# Editing a nanobody against a DUF3791 domain-containing protein

The starting design was a 115-residue nanobody (VHH) modelled against a DUF3791 domain-containing protein from Bacteroidales.

Target sequence: MTLTEGQIEIMKEDISAKLICLLMQNWHFSQQEAVDILYNSDTFNRLQDEQTGLFYQSAGYVYSYLQQELTTGDYRR

Starting design: QLQLVESGGGLVQAGGSMRLSCAASRNINRYLIGWHRQAPGKQRELVAKILGTYTDYADSVKGRFTISRDNTKNTVYLQMNSLKVEDTAVYYCAAFREGRDAAYWGQGTQVTVSS

Computed backbone of the complex, before any changes:
């Protein structure tokens, strides 16, 4: 696969926008809250890391990672 | 099915501190937990909320109140410092699960701040 850097950035941005919408819909966060949650998540860092290939996946697939990340931290302490 | 019980309220002088507890009947790590308050004649308002490591506060309490949780006790706390008379209210704990329309609510605990 030989995507341009610009095409990859568009794919990452599209997934990010959909993740923000899913956070707002499923948790009733404001847009600013959803942005803050996403941009500070490990899931977002992995989406930006092109070696993971997450930008090829559906937003729903990536959201399952974010969902798990949000709900496991406090449980384990 | 989830039950929430608030405790720790009472009478405190302005400038004082108080810690509220919200004990849950089961594990709450999949819930967005919030403290809300309702003063006489006013609408209930969100004070603080927590999901995982994410926390947020109403502007009126930032720097004075801290929300936290204890994984071993299925309990969420609200530490209230530098209390003001306007903080007088019934404080409610609420738990919201992803994708659900309704929250679970506790019965509330009265906090009264005297001057």

All structures and binding effects described here came from computational prediction, not from laboratory measurement. Numbering runs sequentially along each chain, without an antibody scheme.

The nanobody sat across target helices and their adjoining loops. Its Leu32 and Leu51 lay against an aromatic patch formed by target Trp27 and Phe29, while its Lys49 and Tyr54 met target Glu33. From CDR3, Glu98 reached a group of polar target side chains, and Gly99 made a backbone-to-backbone hydrogen bond with target Asn26. Each round edited the best design so far, called the reference, and was judged against it.

## 1. T53G

Binder Thr53, in CDR2, had no consistent contact with the target. When it was cut back to glycine, the design's predicted standing was about level with the reference.

Gly53 made no lasting contact either, suggesting that the side chain contributed little in this pose. The edit was not kept.

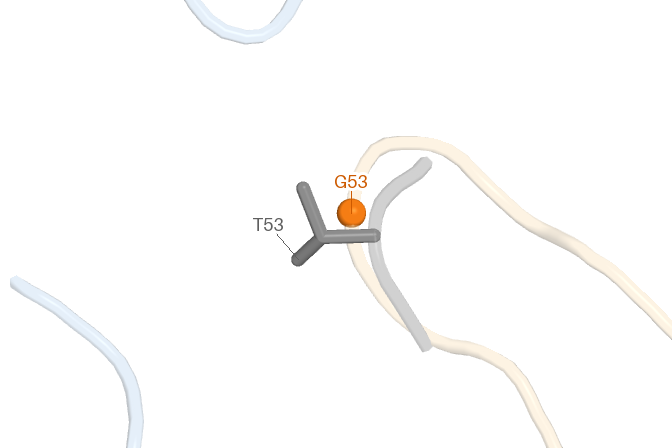
T53G, with the old side chain in gray and the new residue in orange; target residues, blue in close-ups, are too distant to appear. Here and below, any dashes link polar atoms that lie close in one sampled model; some don't hold up in repeat predictions, and the text doesn't count them.

## 2. L32Y

Binder Leu32, in CDR1, rested on target Trp27 and Phe29. With L32Y in place, the binder was predicted to underperform the reference by a wide margin.

The variant could not be placed reliably on the target. Tyrosine's long, hydroxyl-tipped ring may have been a poor fit for a space that suited leucine. Leu32 stayed.

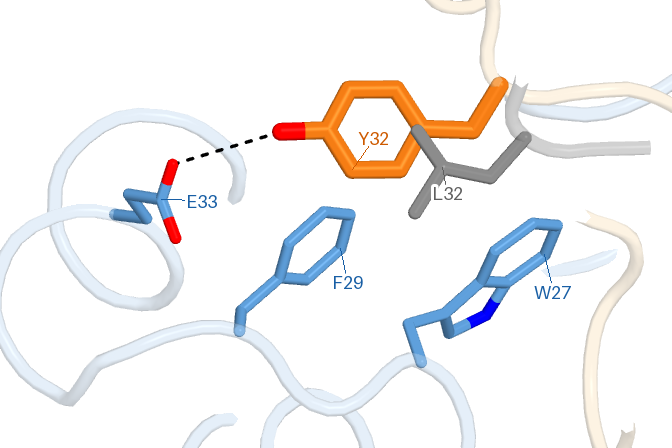
L32Y beside target Trp27, Phe29 and Glu33.

## 3. F96Y

Binder Phe96, in CDR3, lay against target Trp27 and His28. When the binder carried F96Y, its predicted affinity held roughly steady.

Tyr96 only grazed Trp27, and binder Glu98 lost its hydrogen bond to that residue. Neither close ring packing here nor that bond seemed essential. The reference was unchanged.

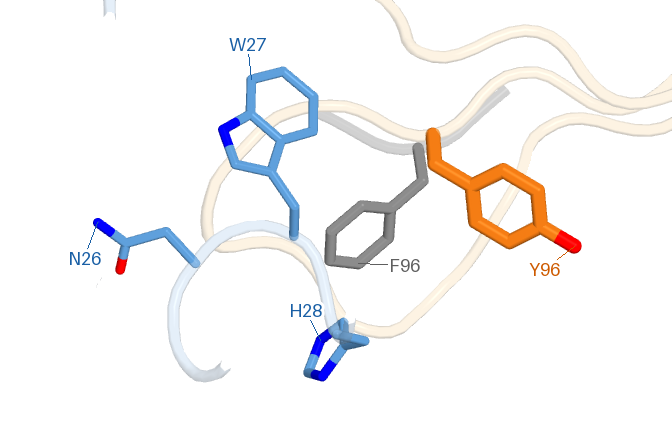
F96Y beside target Asn26, Trp27 and His28.

## 4. Y54H

Binder Tyr54, in CDR2, touched target Phe29, Glu33 and Ile37 and hydrogen-bonded to the glutamate. Substituting histidine gave a computed standing that about matched the reference.

His54 preserved the hydrogen bond and the packing against Phe29 and Ile37, so the smaller ring probably did much the same job. The edit was not carried forward.

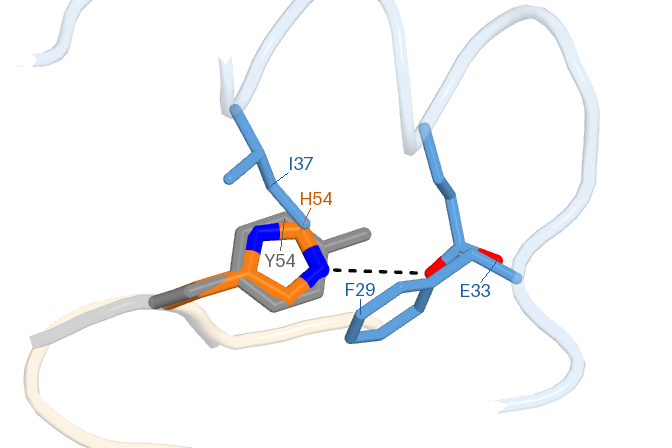
Y54H beside target Phe29, Glu33 and Ile37.

## 5. K49N

Binder Lys49, in CDR2, formed a salt bridge with target Glu33. With K49N in place, the binder underperformed the reference in the prediction.

No dependable pose emerged. Asparagine is shorter than lysine and uncharged, making loss of the salt bridge a likely cause. Lys49 was retained.

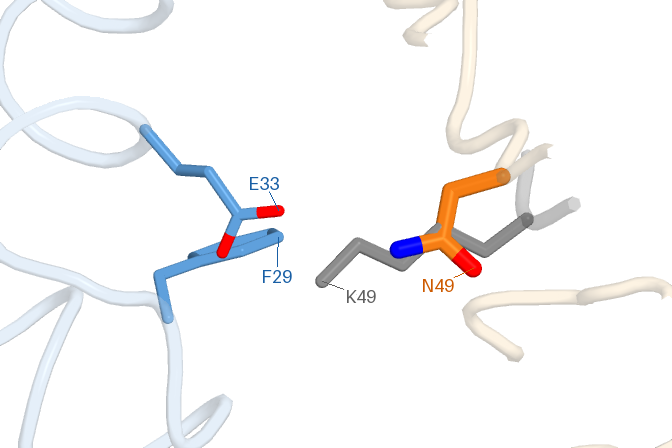
K49N beside target Phe29 and Glu33.

## 6. L51R+D56Y

In the binder's CDR2, Leu51 nestled among target Trp27, Phe29 and Leu70, while Asp56 held its negative charge near target Glu33. When the binder carried both edits, its predicted affinity fell sharply.

The pose was too uncertain to assign contacts. Forcing a charged arginine into a hydrophobic patch could explain this, though the bulky Tyr56 may have contributed. Both edits were dropped.

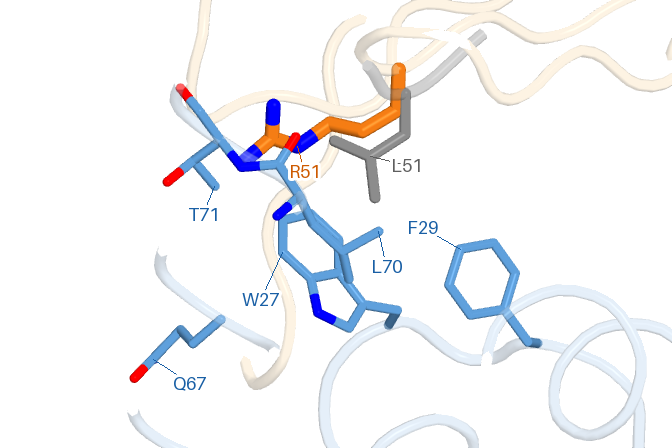
L51R, with the variant laid onto the earlier design's pose, near target Trp27, Phe29 and Leu70.

## 7. R30P

Binder Arg30, in CDR1, leaned on target Thr71. Replacing it with proline put the design's predicted standing above the reference.

Pro30 only brushed target Trp27 and Thr71. Elsewhere, binder Tyr54 lost its packing against target Phe29, and binder Glu98 its hydrogen bond to Trp27. These contacts did not explain the gain, although proline may have stiffened the loop in a useful shape. The R30P design became the reference.

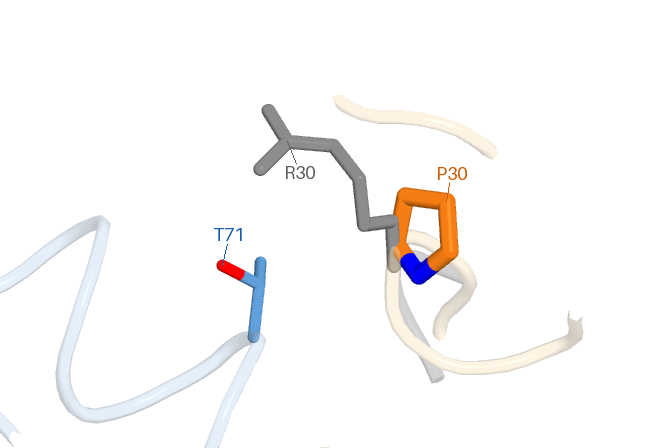
R30P beside target Thr71.

## 8. E98Y

Binder Glu98, in CDR3, hydrogen-bonded to target Asn26, Tyr63 and Gln67 and also lay against Trp27. With E98Y in place, the binder was predicted to fall far short of the reference.

The variant found no convincing placement. A carboxylate can accept hydrogen bonds from several directions, an arrangement that a bulky, neutral tyrosine probably could not reproduce. Glu98 stayed.

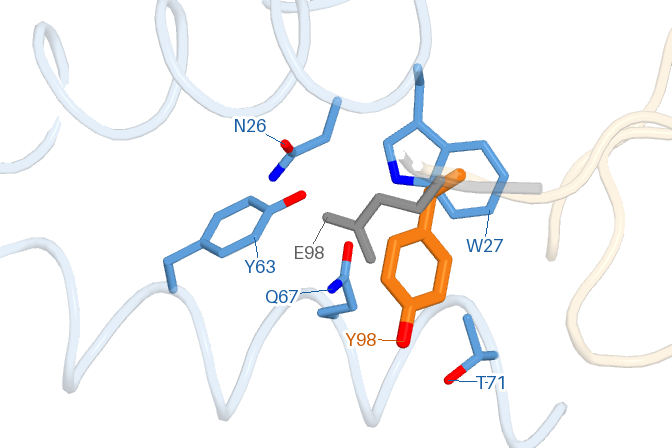
E98Y among target Asn26, Trp27, Tyr63 and Gln67.

## 9. Y31L+G52Q

Binder Tyr31, in CDR1, skimmed target Trp27, and binder Gly52, in CDR2, shared a backbone hydrogen bond with target Leu70. When the binder carried this pair, its expected affinity stayed about the same.

Leu31 had no persistent contact, while Gln52 bonded to the Leu70 backbone and packed against target Leu70 and Gly73. Binder Pro30 settled onto target Thr71, and binder Glu98 traded its hydrogen bond to target Asn26 for one to Trp27. Gains and losses may have cancelled, and neither edit was kept.

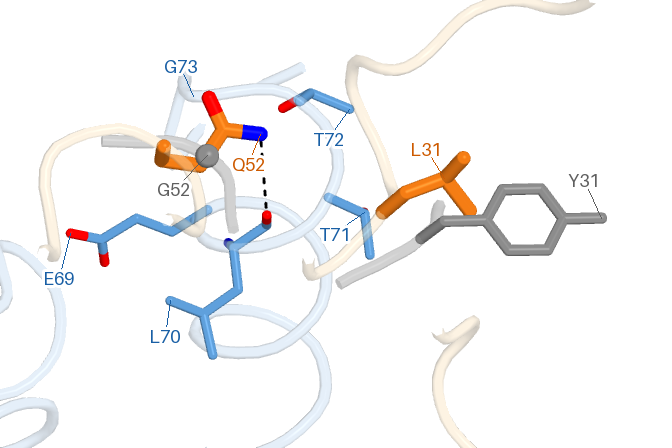
Y31L+G52Q with the target stretch from Glu69 to Gly73.

## 10. L51F

Binder Leu51 still sat against target Trp27, Phe29 and Leu70. Substituting phenylalanine left the design's computed standing below the reference.

Phe51 touched the same residues, so no lost partner accounted for the decline. A flat, larger ring may have fitted the patch less well than branched leucine. The reference kept Leu51.

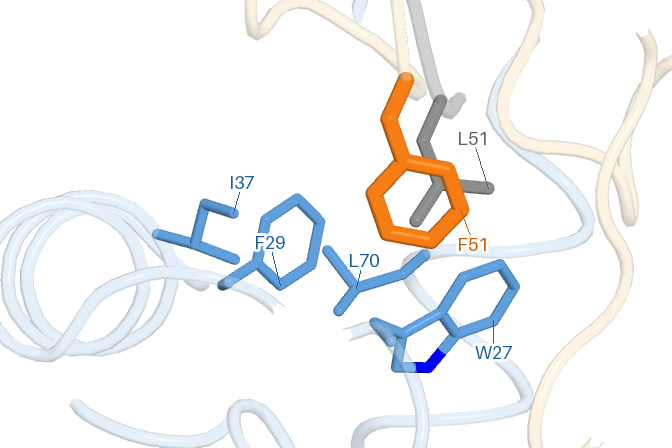
L51F among target Trp27, Phe29, Ile37 and Leu70.

## 11. Y54F+D56N

In the reference's CDR2, Tyr54 now packed only against target Ile37, and Asp56 remained close to the like-charged target Glu33. With Y54F+D56N in place, the binder was predicted to outperform the reference.

Phe54 lay against target Phe29, Glu33 and Ile37, while Asn56 lightly touched Glu33. Losing the hydroxyl may have let the ring seat better, and the neutral amide may have relieved repulsion. Neither edit was tested alone, so the credit could not be divided. Both joined R30P in the new reference.

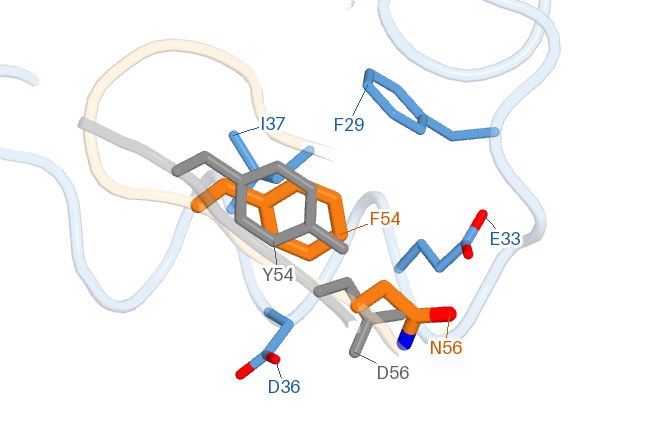
Y54F+D56N beside target Phe29, Glu33, Asp36 and Ile37.

## 12. L32I+E98Y

Binder Leu32 contacted target Trp27 and Phe29, and binder Glu98 held its hydrogen bonds to target Asn26, Tyr63 and Gln67. When the binder carried both edits, its predicted affinity dropped steeply.

No trustworthy pose was obtained. E98Y alone had done similar damage in round 8 and was probably sufficient here, which left the effect of isoleucine unknown. Both edits were discarded.

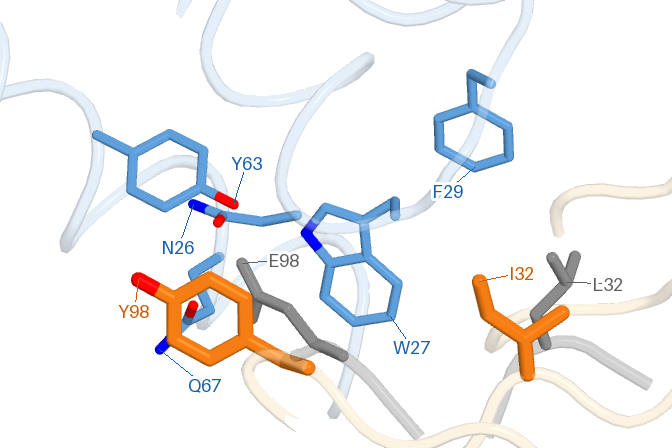
L32I+E98Y with target Asn26, Trp27, Phe29, Tyr63 and Gln67.

## 13. K49I

Binder Lys49 was still paired with target Glu33. Exchanging it for isoleucine placed the design behind the reference in predicted standing.

Ile49 packed against target Phe29, and binder Asn56 gained a hydrogen bond to Glu33, but the salt bridge was gone and binder Asn29 lost its packing on target Thr72. Polar and hydrophobic replacements had now both fallen short, suggesting that lysine's charge and reach mattered. Lys49 stayed.

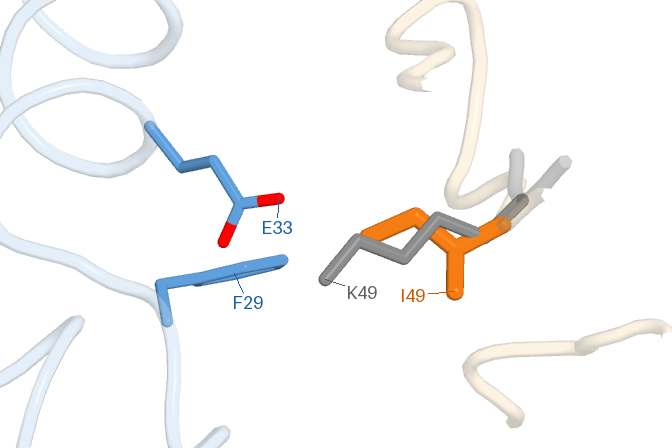
K49I beside target Phe29 and Glu33.

## 14. P30Y+G52W

Binder Pro30 made glancing contact with target Trp27 and Thr71, as binder Gly52 now did with target Leu70. With P30Y+G52W in place, the binder was predicted to underperform the reference badly.

Tyr30 rested on Thr71, and Trp52 spread over target Leu70, Thr72 and Gly73, while binder Asn29 no longer packed against Thr72. The contacts alone did not explain so large a loss. Giving up proline or accommodating the large rings may have disturbed the loops. Neither edit was kept.

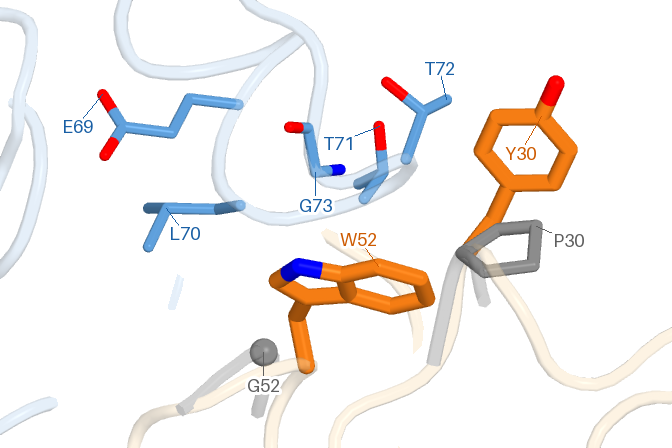
P30Y+G52W with the target stretch from Glu69 to Gly73.

## 15. L51Q

Binder Leu51 covered the hydrophobic patch of target Trp27, Phe29 and Leu70. When the binder carried L51Q, its modelled affinity fell a long way.

The variant's position on the target was uncertain. Glutamine is near leucine in size, but burying its amide among largely nonpolar side chains would probably be costly. The reference stood.

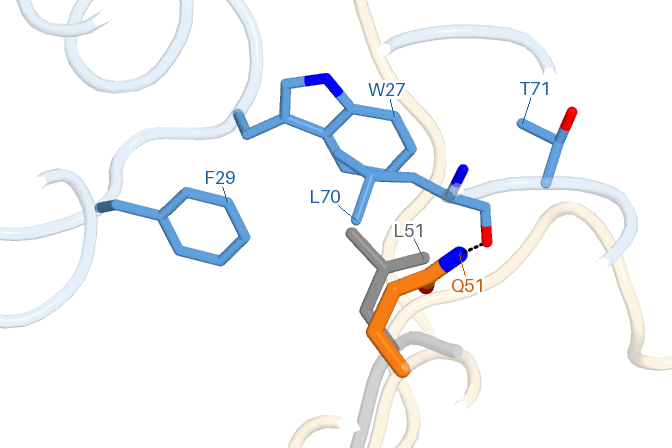
L51Q among target Trp27, Phe29, Leu70 and Thr71.

## 16. F96L

Binder Phe96 still pressed against target Trp27 and His28. Changing it to leucine lifted the design's predicted standing above the reference.

Leu96 touched those residues only lightly, but contacts appeared elsewhere. Binder Thr53 packed against target Tyr75, and binder Arg100 made a backbone hydrogen bond with target His28. The smaller side chain may have allowed the loops to settle more favorably. F96L was carried into the reference.

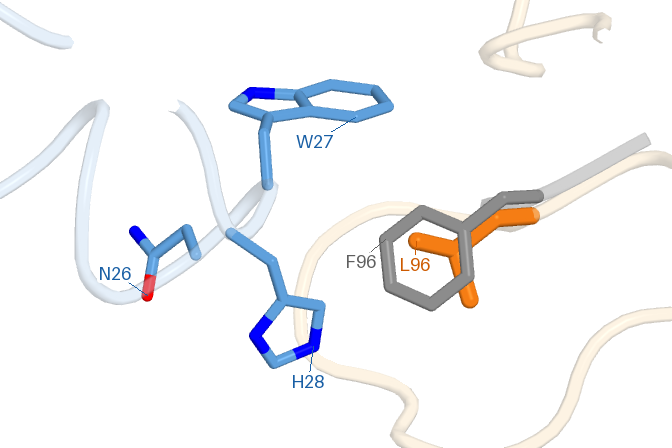
F96L beside target Asn26, Trp27 and His28.

## 17. L51M

Binder Leu51 retained its contacts with target Trp27, Phe29 and Leu70. With L51M in place, the binder underperformed the reference in the prediction.

Met51 reached the same partners, so the contacts offered no clear cause. Methionine is hydrophobic but unbranched and more flexible, and together with L51F this suggested that shape mattered as well as hydrophobicity. Leu51 stayed.

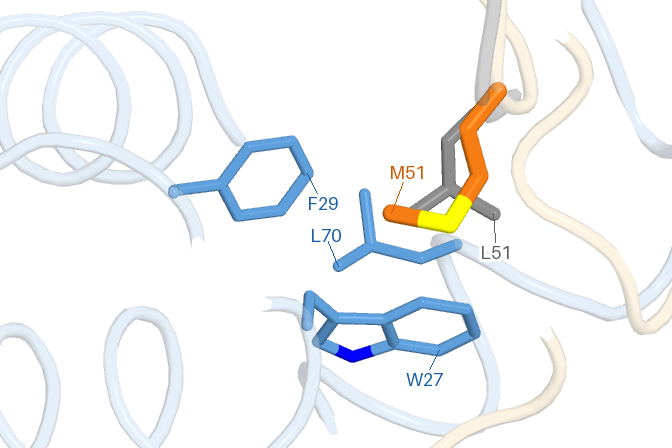
L51M among target Trp27, Phe29 and Leu70.

## The final design

The best design came from round 16 and carried R30P+Y54F+D56N+F96L. It was predicted to be far better than the starting design, and its interface was modelled with confidence.

Final design: QLQLVESGGGLVQAGGSMRLSCAASRNINPYLIGWHRQAPGKQRELVAKILGTFTNYADSVKGRFTISRDNTKNTVYLQMNSLKVEDTAVYYCAALREGRDAAYWGQGTQVTVSS

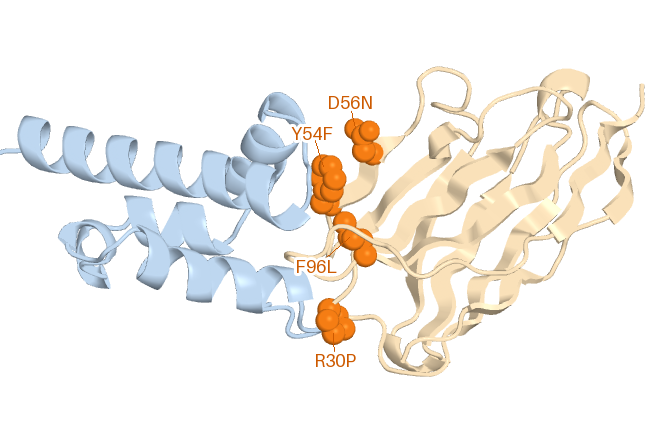
The whole final complex, with the target in pale blue, the binder in pale orange and the side chains that differ from the start as orange spheres.

## What this target wants from a binder

The predictions favored compact hydrophobic side chains on target Trp27, Phe29 and Leu70, supplied by binder Leu32 and Leu51. At position 51, leucine was preferred to aromatic, flexible and polar alternatives, and at position 32 it was strongly preferred to tyrosine. Around that patch, they favored a positive Lys49 facing target Glu33 and a carboxylate at binder position 98 for target Asn26, Tyr63 and Gln67.

The predicted gains came from around these anchors: proline at binder position 30, leucine at 96, and phenylalanine at 54 together with neutral asparagine at 56. The predictions argued against neutralizing Lys49, replacing Glu98 with tyrosine, or placing large aromatics at positions 30 and 52 together, even though those rings made contacts of their own.